# Nanobody mutations against an Afipia response regulatory domain

The target was a response regulatory domain-containing protein from Afipia.

Target sequence: MGHALKQTVLVVEDDQLQRELVSLIFEESDLNVIQCRSAEAAAAVLEQTGGDLMLMFTNADLHGEMSGIELAWIAMERFPHIDVIVTSEQAIEDVPDNAMFMQKPWLPLEILRQAEISRQRHTVH

Starting nanobody (VHH), numbered sequentially along the chain: QVQLQESGGGLVQPGGSLRLSCAASGSISSIRIVGWYRQPPGKQREWVATIVSRGGAVYADSVKGRFAISRDNAKNTVYLQMNDLKPEDTAVYYCNAELNGRDSWGQGTQVTVSS

Structure prediction before any mutation:
Amino acid sequence: MGHALKQTVLVVEDDQLQRELVSLIFEESDLNVIQCRSAEAAAAVLEQTGGDLMLMFTNADLHGEMSGIELAWIAMERFPHIDVIVTSEQAIEDVPDNAMFMQKPWLPLEILRQAEISRQRHTVH
Amino acid sequence: QVQLQESGGGLVQPGGSLRLSCAASGSISSIRIVGWYRQPPGKQREWVATIVSRGGAVYADSVKGRFAISRDNAKNTVYLQMNDLKPEDTAVYYCNAELNGRDSWGQGTQVTVSS
Repeated sequence: MGHALKQTVLVVEDDQLQRELVSLIFEESDLNVIQCRSAEAAAAVLEQTGGDLMLMFTNADLHGEMSGIELAWIAMERFPHIDVIVTSEQAIEDVPDNAMFMQKPWLPLEILRQAEISRQRHTVH
Repeated sequence: QVQLQESGGGLVQPGGSLRLSCAASGSISSIRIVGWYRQPPGKQREWVATIVSRGGAVYADSVKGRFAISRDNAKNTVYLQMNDLKPEDTAVYYCNAELNGRDSWGQGTQVTVSS
């Protein structure tokens, strides 16, 4: 009957290895993960389930018509409760002010830390 | 501060095998995330493999199918089994782990694959 509600994270990354690694780290923090390979797929997930998402972790440089930076702006504008992390190998200045930028290469601990901070912010009410 | 200790490095011929160990010092009940990294001569440190406490593992393409990461939960030790070693696997291998909210690095173990 009762089941502890897990928060859900959206991971947007076209590189399979990085997508799998980031997802494993979030799952280690006892979070549900939705994986997307494109910003367009992620935008559809936001539209359907954005109210229930805790955090979106997106690569800035996604293949397709929409960039991860554009996706980050959409998430911040339409779903301001979602914590947003944008990651790239290159330094990027066009990241939304309320989003966190995490430059590659990162360590798993850095992602784990952000997952724990975000979970704490979302566990009150 | 908790210390990590790598062991198992050495000199091996191409096609050979080695098993590396990464052990945490004794007051920690579990290691949540362990990554293996390597630094080839004259190059930047690169990621090799990661294992989480729930058993999932991810490998870099350059080692997939040849290396296997595993853990012994009772000993808080993570292993890297390296098979079919190649000269390009020559590097100092480091483990990195999250321990009690802090990341830690070992001092490294040298692996040399000599043709």

All structures and binding outcomes here were computed, and none was measured.

## 1. E98V

E98V appeared to impair predicted binding to the target. It replaced an acidic CDR3 side chain with a small hydrophobic one. Neither the starting binder nor the variant was placed on the target with confidence, so no contact could explain the result. The starting sequence remained the template, the design to which the next mutation was applied.

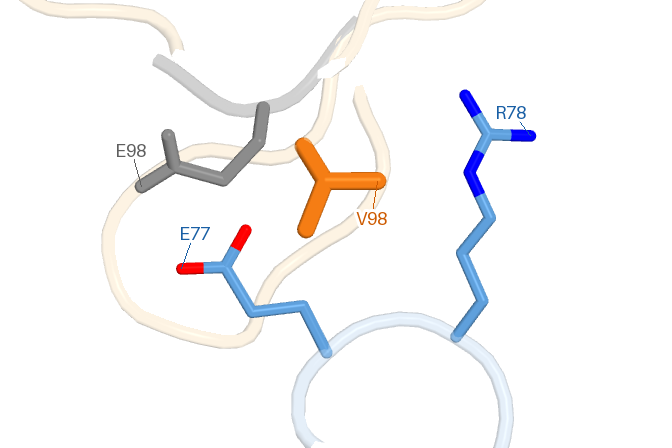
E98V near target E77 and R78, with the old binder laid onto the new pose, the old side chain gray, the new one orange and target residues blue. The close-ups each come from a single predicted structure, whose polar contacts are dashed; a bond that most other predictions lack is treated as absent in the text.

## 2. R54G

The binder was modified through R54G, and its predicted affinity fell. CDR2 lost a long, positively charged side chain and gained backbone freedom. The binding mode was still uncertain, leaving the cause unknown, and the mutation was dropped.

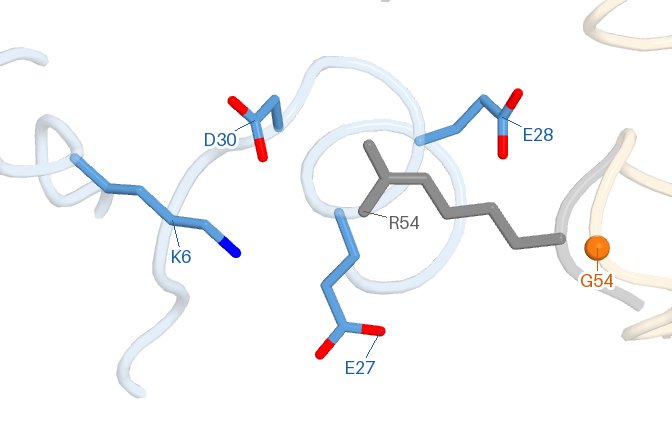
R54G with target K6, E27, E28 and D30.

## 3. R32Y

Predicted affinity following R32Y turned out lower. An aromatic ring took the place of a positive charge in CDR1, but again there was no reliable complex to interpret. The template kept its arginine.

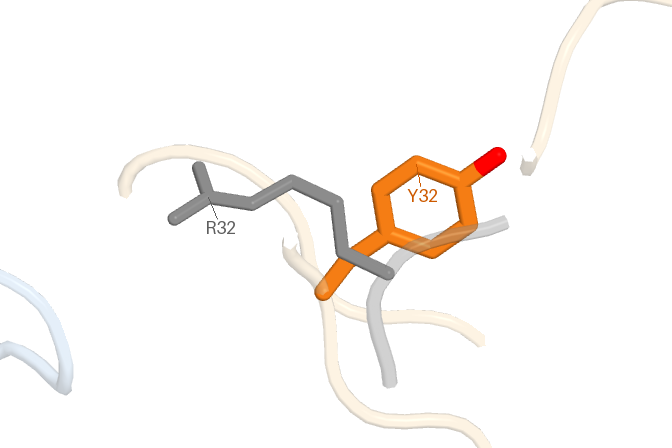
R32Y, with the old binder laid onto the new pose and no target residue close enough to draw.

## 4. V52R, G56W and G101W

Together, V52R and G56W in CDR2 and G101W in CDR3 weakened predicted binding. All three added considerable bulk, and the binder still found no well-defined position. The loss could not be assigned to any one mutation, and none was kept.

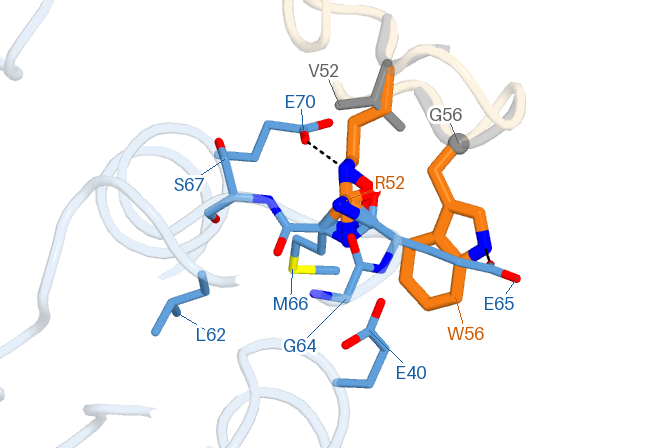
V52R and G56W near target E40, L62, G64, E65, M66, S67 and E70, with the old binder laid onto the new pose.

## 5. G101L

With G101L made, recognition of the target was predicted to improve. A confident complex emerged, in which L101 of CDR3 lay against target E116 and its backbone hydrogen-bonded to target R113. Charged residues have nonpolar stems that a leucine can rest on, and this extra contact may have helped settle the loop against their helix. The variant became the template.

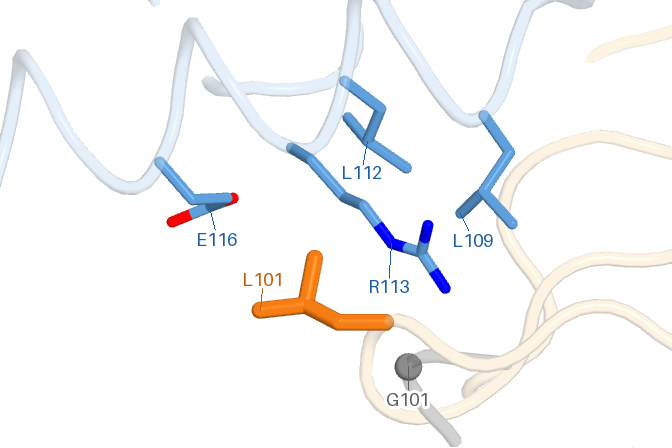
G101L with target L109, L112, R113 and E116.

## 6. I33P

Regarding the target, the I33P variant was predicted to be a far worse binder than the template. I33 in CDR1 had nestled against target I25, P108 and L112, a hydrophobic patch spanning two helices. With proline, the model no longer placed the binder reliably. Proline restricts the backbone and lacks an amide hydrogen, so it may have distorted the loop. I33 stayed.

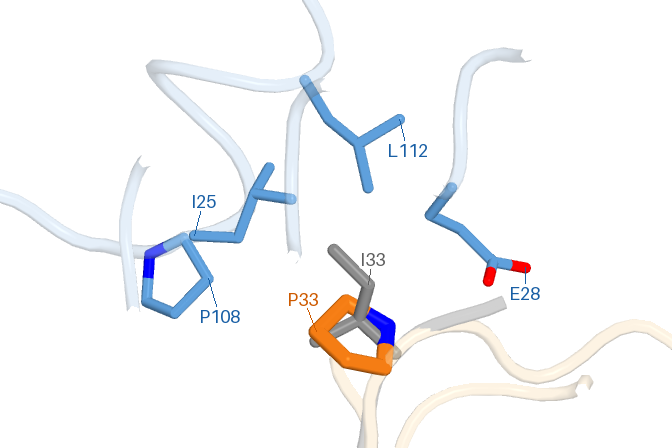
I33P with target I25, E28, P108 and L112.

## 7. G56R

G56R appeared to improve predicted binding. Glycine at this CDR2 position had only grazed target L24, whereas arginine rested on L24 and formed a salt bridge with target E27. Its nonpolar stem and positive tip plausibly suited a leucine with an acidic neighbor.

Binder V58 also gained contact with target L17. Meanwhile, binder R32 lost its salt bridge to target E116, and binder R54 lost both a hydrogen bond to the target E27 backbone and a salt bridge to target D30. The net result favored R56, which joined the template.

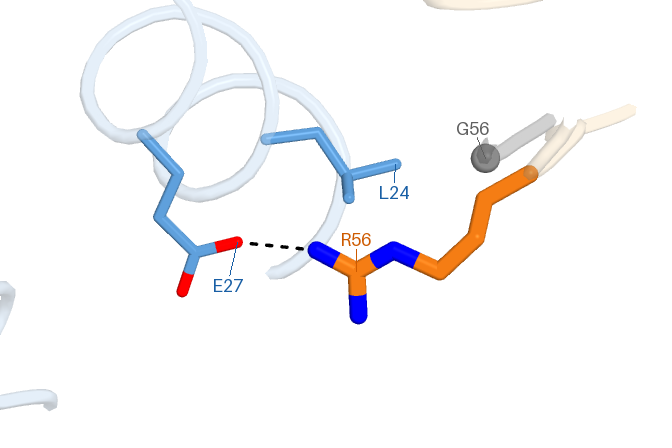
G56R with target L24 and E27.

## 8. L101G

The binder was changed through L101G, and its predicted affinity fell sharply. The leucine had been lying across target L112, R113 and E116. Glycine kept the backbone hydrogen bond to R113 but lost all that packing, which suggested that the side chain mattered beyond the hydrogen bond. Binder E98 gained contact with target L109, while binder R32 came away from target E28. L101 was retained.

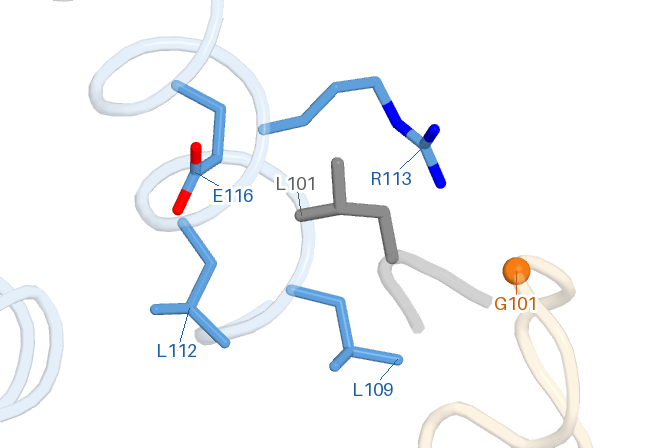
L101G with target L109, L112, R113 and E116.

## 9. E98V

Predicted affinity following E98V, now on the template carrying R56 and L101, turned out higher. Glutamate had touched target L112, and valine touched both L109 and L112. A contact with target L17 also passed from binder V58 to binder D61.

An uncharged side chain probably suited these leucines better, since burying a carboxylate is costly. The same mutation had hurt in variant 1, so its benefit seemed to depend on an interface that held it against this patch. V98 was carried forward.

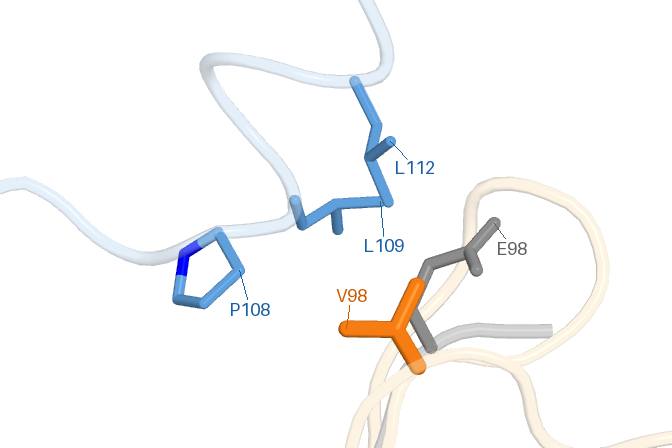
E98V with target P108, L109 and L112.

## 10. R32S, R56M and D103N

The combination of R32S in CDR1, R56M in CDR2 and D103N in CDR3 greatly weakened predicted binding. In the template, R32 had contacted target E28 and L112 and hydrogen-bonded to the E28 backbone. R56 had engaged target L24 and E27, and D103 had rested on target L109. With three charges removed at once, the complex became uncertain and no single cause could be identified. All three mutations were discarded.

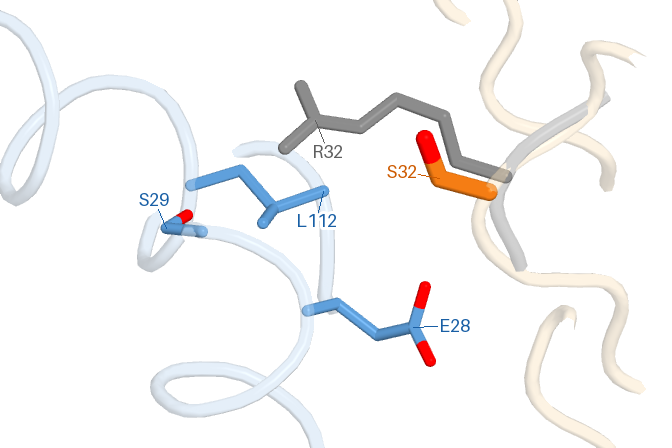
R32S with target E28, S29 and L112.

## 11. N100G

When N100G was made, predicted recognition of the target improved. Neither residue at this CDR3 position touched the target consistently, so the contacts did not explain the gain. Glycine permits unusual backbone angles and may have eased the turn next to binder L101. G100 entered the template.

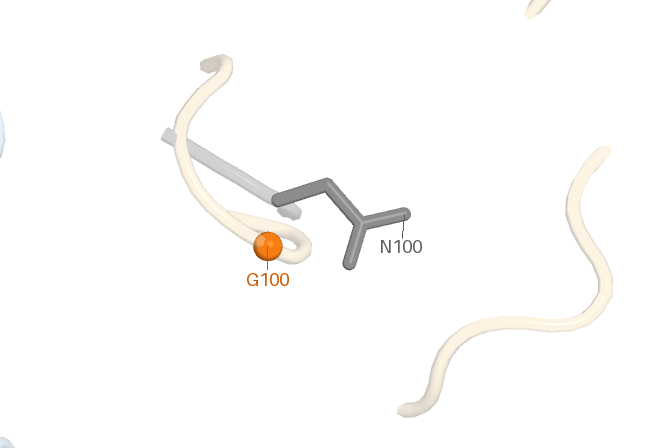
N100G, with no target residue close enough to draw.

## 12. R32E, L101F and D103Y

The variant with R32E, L101F and D103Y was a far worse predicted binder than the template. Beforehand, R32 had engaged target E28 and L112, the L101 backbone had bonded to target R113, and D103 had contacted target L109. Afterward, no dependable binding mode remained. A negative charge near target E28 could have been repelled, or the two rings could have crowded CDR3, but these possibilities were not separated. The template was unchanged.

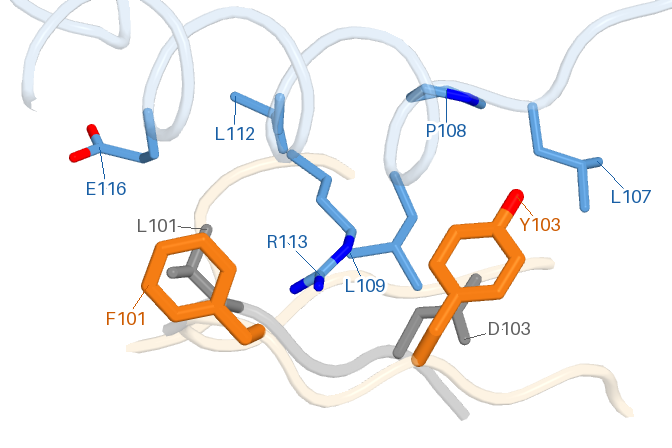
L101F and D103Y with target L107, P108, L109, L112, R113 and E116.

## 13. R54S, V98T and L99W

R54S, V98T and L99W together appeared to improve predicted binding. In CDR2, R54 had only brushed target E27 and E28, and serine made no lasting contact. In CDR3, V98 had by now been touching only target L109, while the similarly shaped threonine reached both L109 and L112. Position 99 had no consistent contact as either leucine or tryptophan, and binder L101 gained packing on target R113.

A closer fit of CDR3 was a possible explanation, though no single mutation could be credited. All three were carried forward.

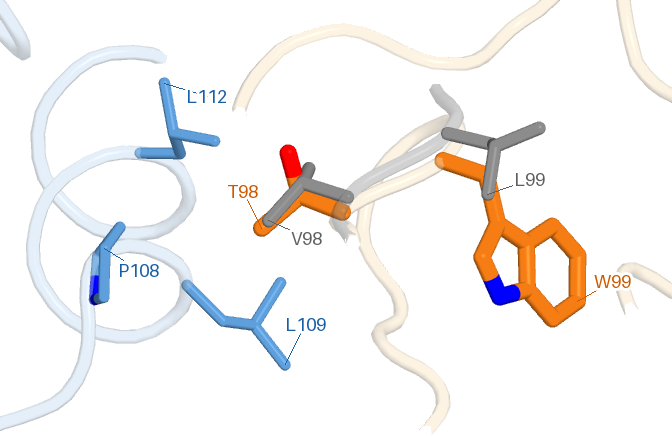
V98T and L99W with target P108, L109 and L112.

## 14. R32S

The binder was altered through R32S alone, and its predicted affinity held roughly steady. Arginine had lain against target E28 and L112, and serine kept only the E28 contact. The long positive side chain therefore seemed dispensable in this template, which made R32S a less likely sole cause of the loss in variant 10. With no clear gain, R32 stayed.

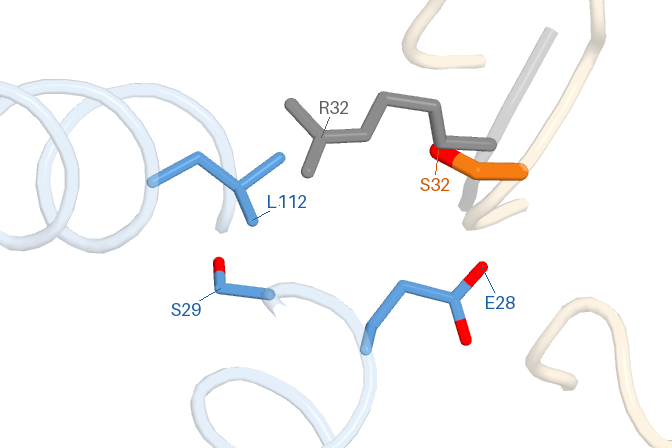
R32S with target E28, S29 and L112.

## 15. S53K, S54R and D103V

Predicted affinity following S53K, S54R and D103V turned out much lower. S53 in CDR2 had hydrogen-bonded to target E28 through both its backbone and its side chain. Lysine, despite its complementary charge, made only glancing contact. R54 skimmed target E27 and E28, which S54 had not consistently touched, and V103 contacted target L109 as aspartate had. Binder V52 gained contact with target E28, and binder L101 lost target E116.

The missing hydrogen bonds may have contributed, but their effect was not isolated. None of the mutations was kept.

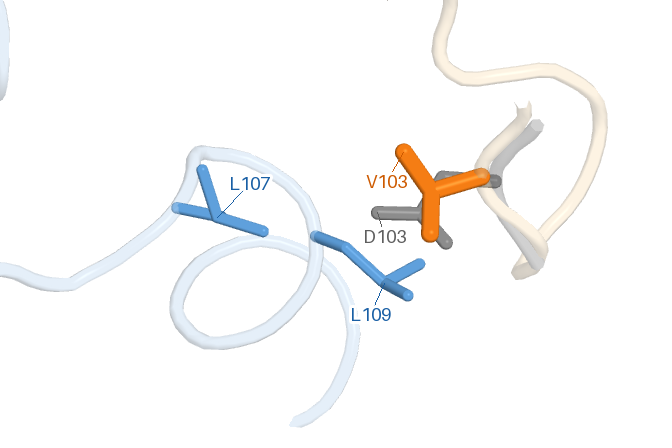
D103V with target L107 and L109.

## 16. Y59G

The CDR2 mutation Y59G left predicted binding about the same. Tyrosine and glycine each made only marginal contact with target L17, so the ring seemed to add little to the interface. The template kept Y59.

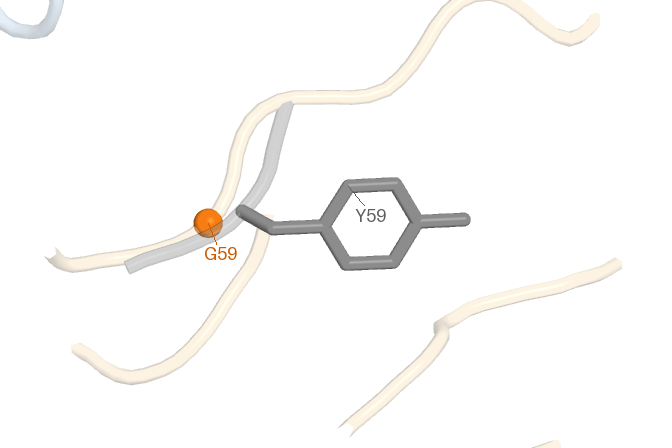
Y59G, with no target residue close enough to draw.

## 17. D103V

With D103V made on its own, recognition of the target was predicted to deteriorate greatly. Both residues touched target L109, and the only lost contact was between binder R32 and target L112, which explained little. Aspartate may have supported the shape of CDR3 or offered a favorable charge. This mutation alone could have accounted for the drop in variant 15, and it was rejected.

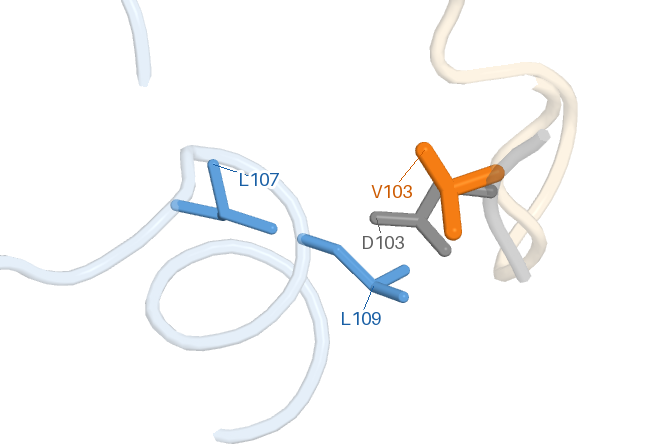
D103V with target L107 and L109.

## 18. I33T

Regarding the target, the I33T variant was predicted to bind about as well as the template. Isoleucine had packed against target I25, E28, P108 and L112, while threonine just reached E28 and P108. Binder R32 exchanged its contact with target E28 for a hydrogen bond to target S29, binder V52 met target E28, and binder R56 gained a salt bridge to target E20.

These gains may have offset the lost packing. The tolerance of threonine also supported a backbone explanation for the earlier proline result. I33 was retained.

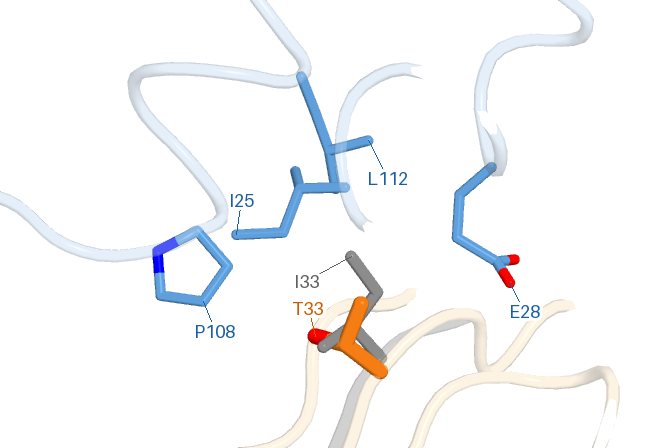
I33T with target I25, E28, P108 and L112.

## What the target favored

The best design was variant 13, which carried R54S, G56R, E98T, L99W, N100G and G101L relative to the start. It had a confidently modelled interface and was predicted to bind far better than the starting nanobody.

Final sequence: QVQLQESGGGLVQPGGSLRLSCAASGSISSIRIVGWYRQPPGKQREWVATIVSSGRAVYADSVKGRFAISRDNAKNTVYLQMNDLKPEDTAVYYCNATWGLRDSWGQGTQVTVSS

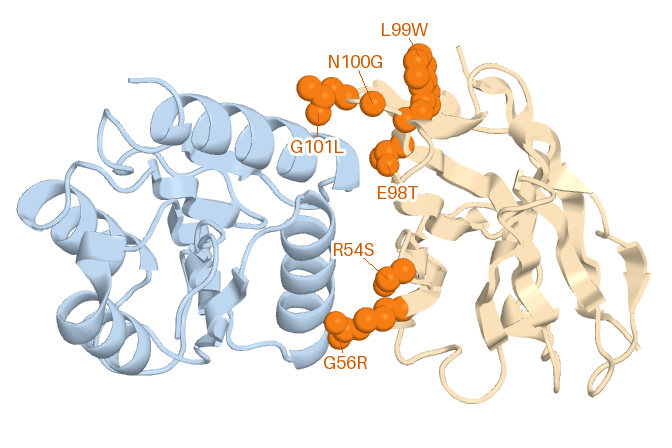
The final complex, with the target pale blue, the binder pale orange and side chains that differ from the start as orange spheres.

The predictions favored a binder that covered hydrophobic faces on two target helices and met the charged residues at their edges. On the helix running from target L17 to S29, binder W47, T50, V52 and V58 together covered L17, L21 and L24. At its acidic edge, the models favored arginine at binder position 56, resting on target L24 and pairing with E27, and retained the small S53, which hydrogen-bonded to target E28. Binder I33 bridged the two helices.

On the helix running from target P108 to E116, the predictions favored a compact, uncharged valine or threonine at binder position 98, against target L109 and L112. They also favored leucine at 101, across target L112, R113 and E116, and aspartate at 103, beside target L109. Glycine at 100 helped without lasting contact, and the binder's framework aromatics Y37 and W105 covered target L107.

The clearest changes to avoid were proline at binder position 33, glycine at 101 and valine at 103. Every variant that replaced D103 or put an aromatic at 101 was predicted to bind worse, although most carried other mutations too. Serine at 32, threonine at 33 and glycine at 59 were each tolerated, with no predicted advantage.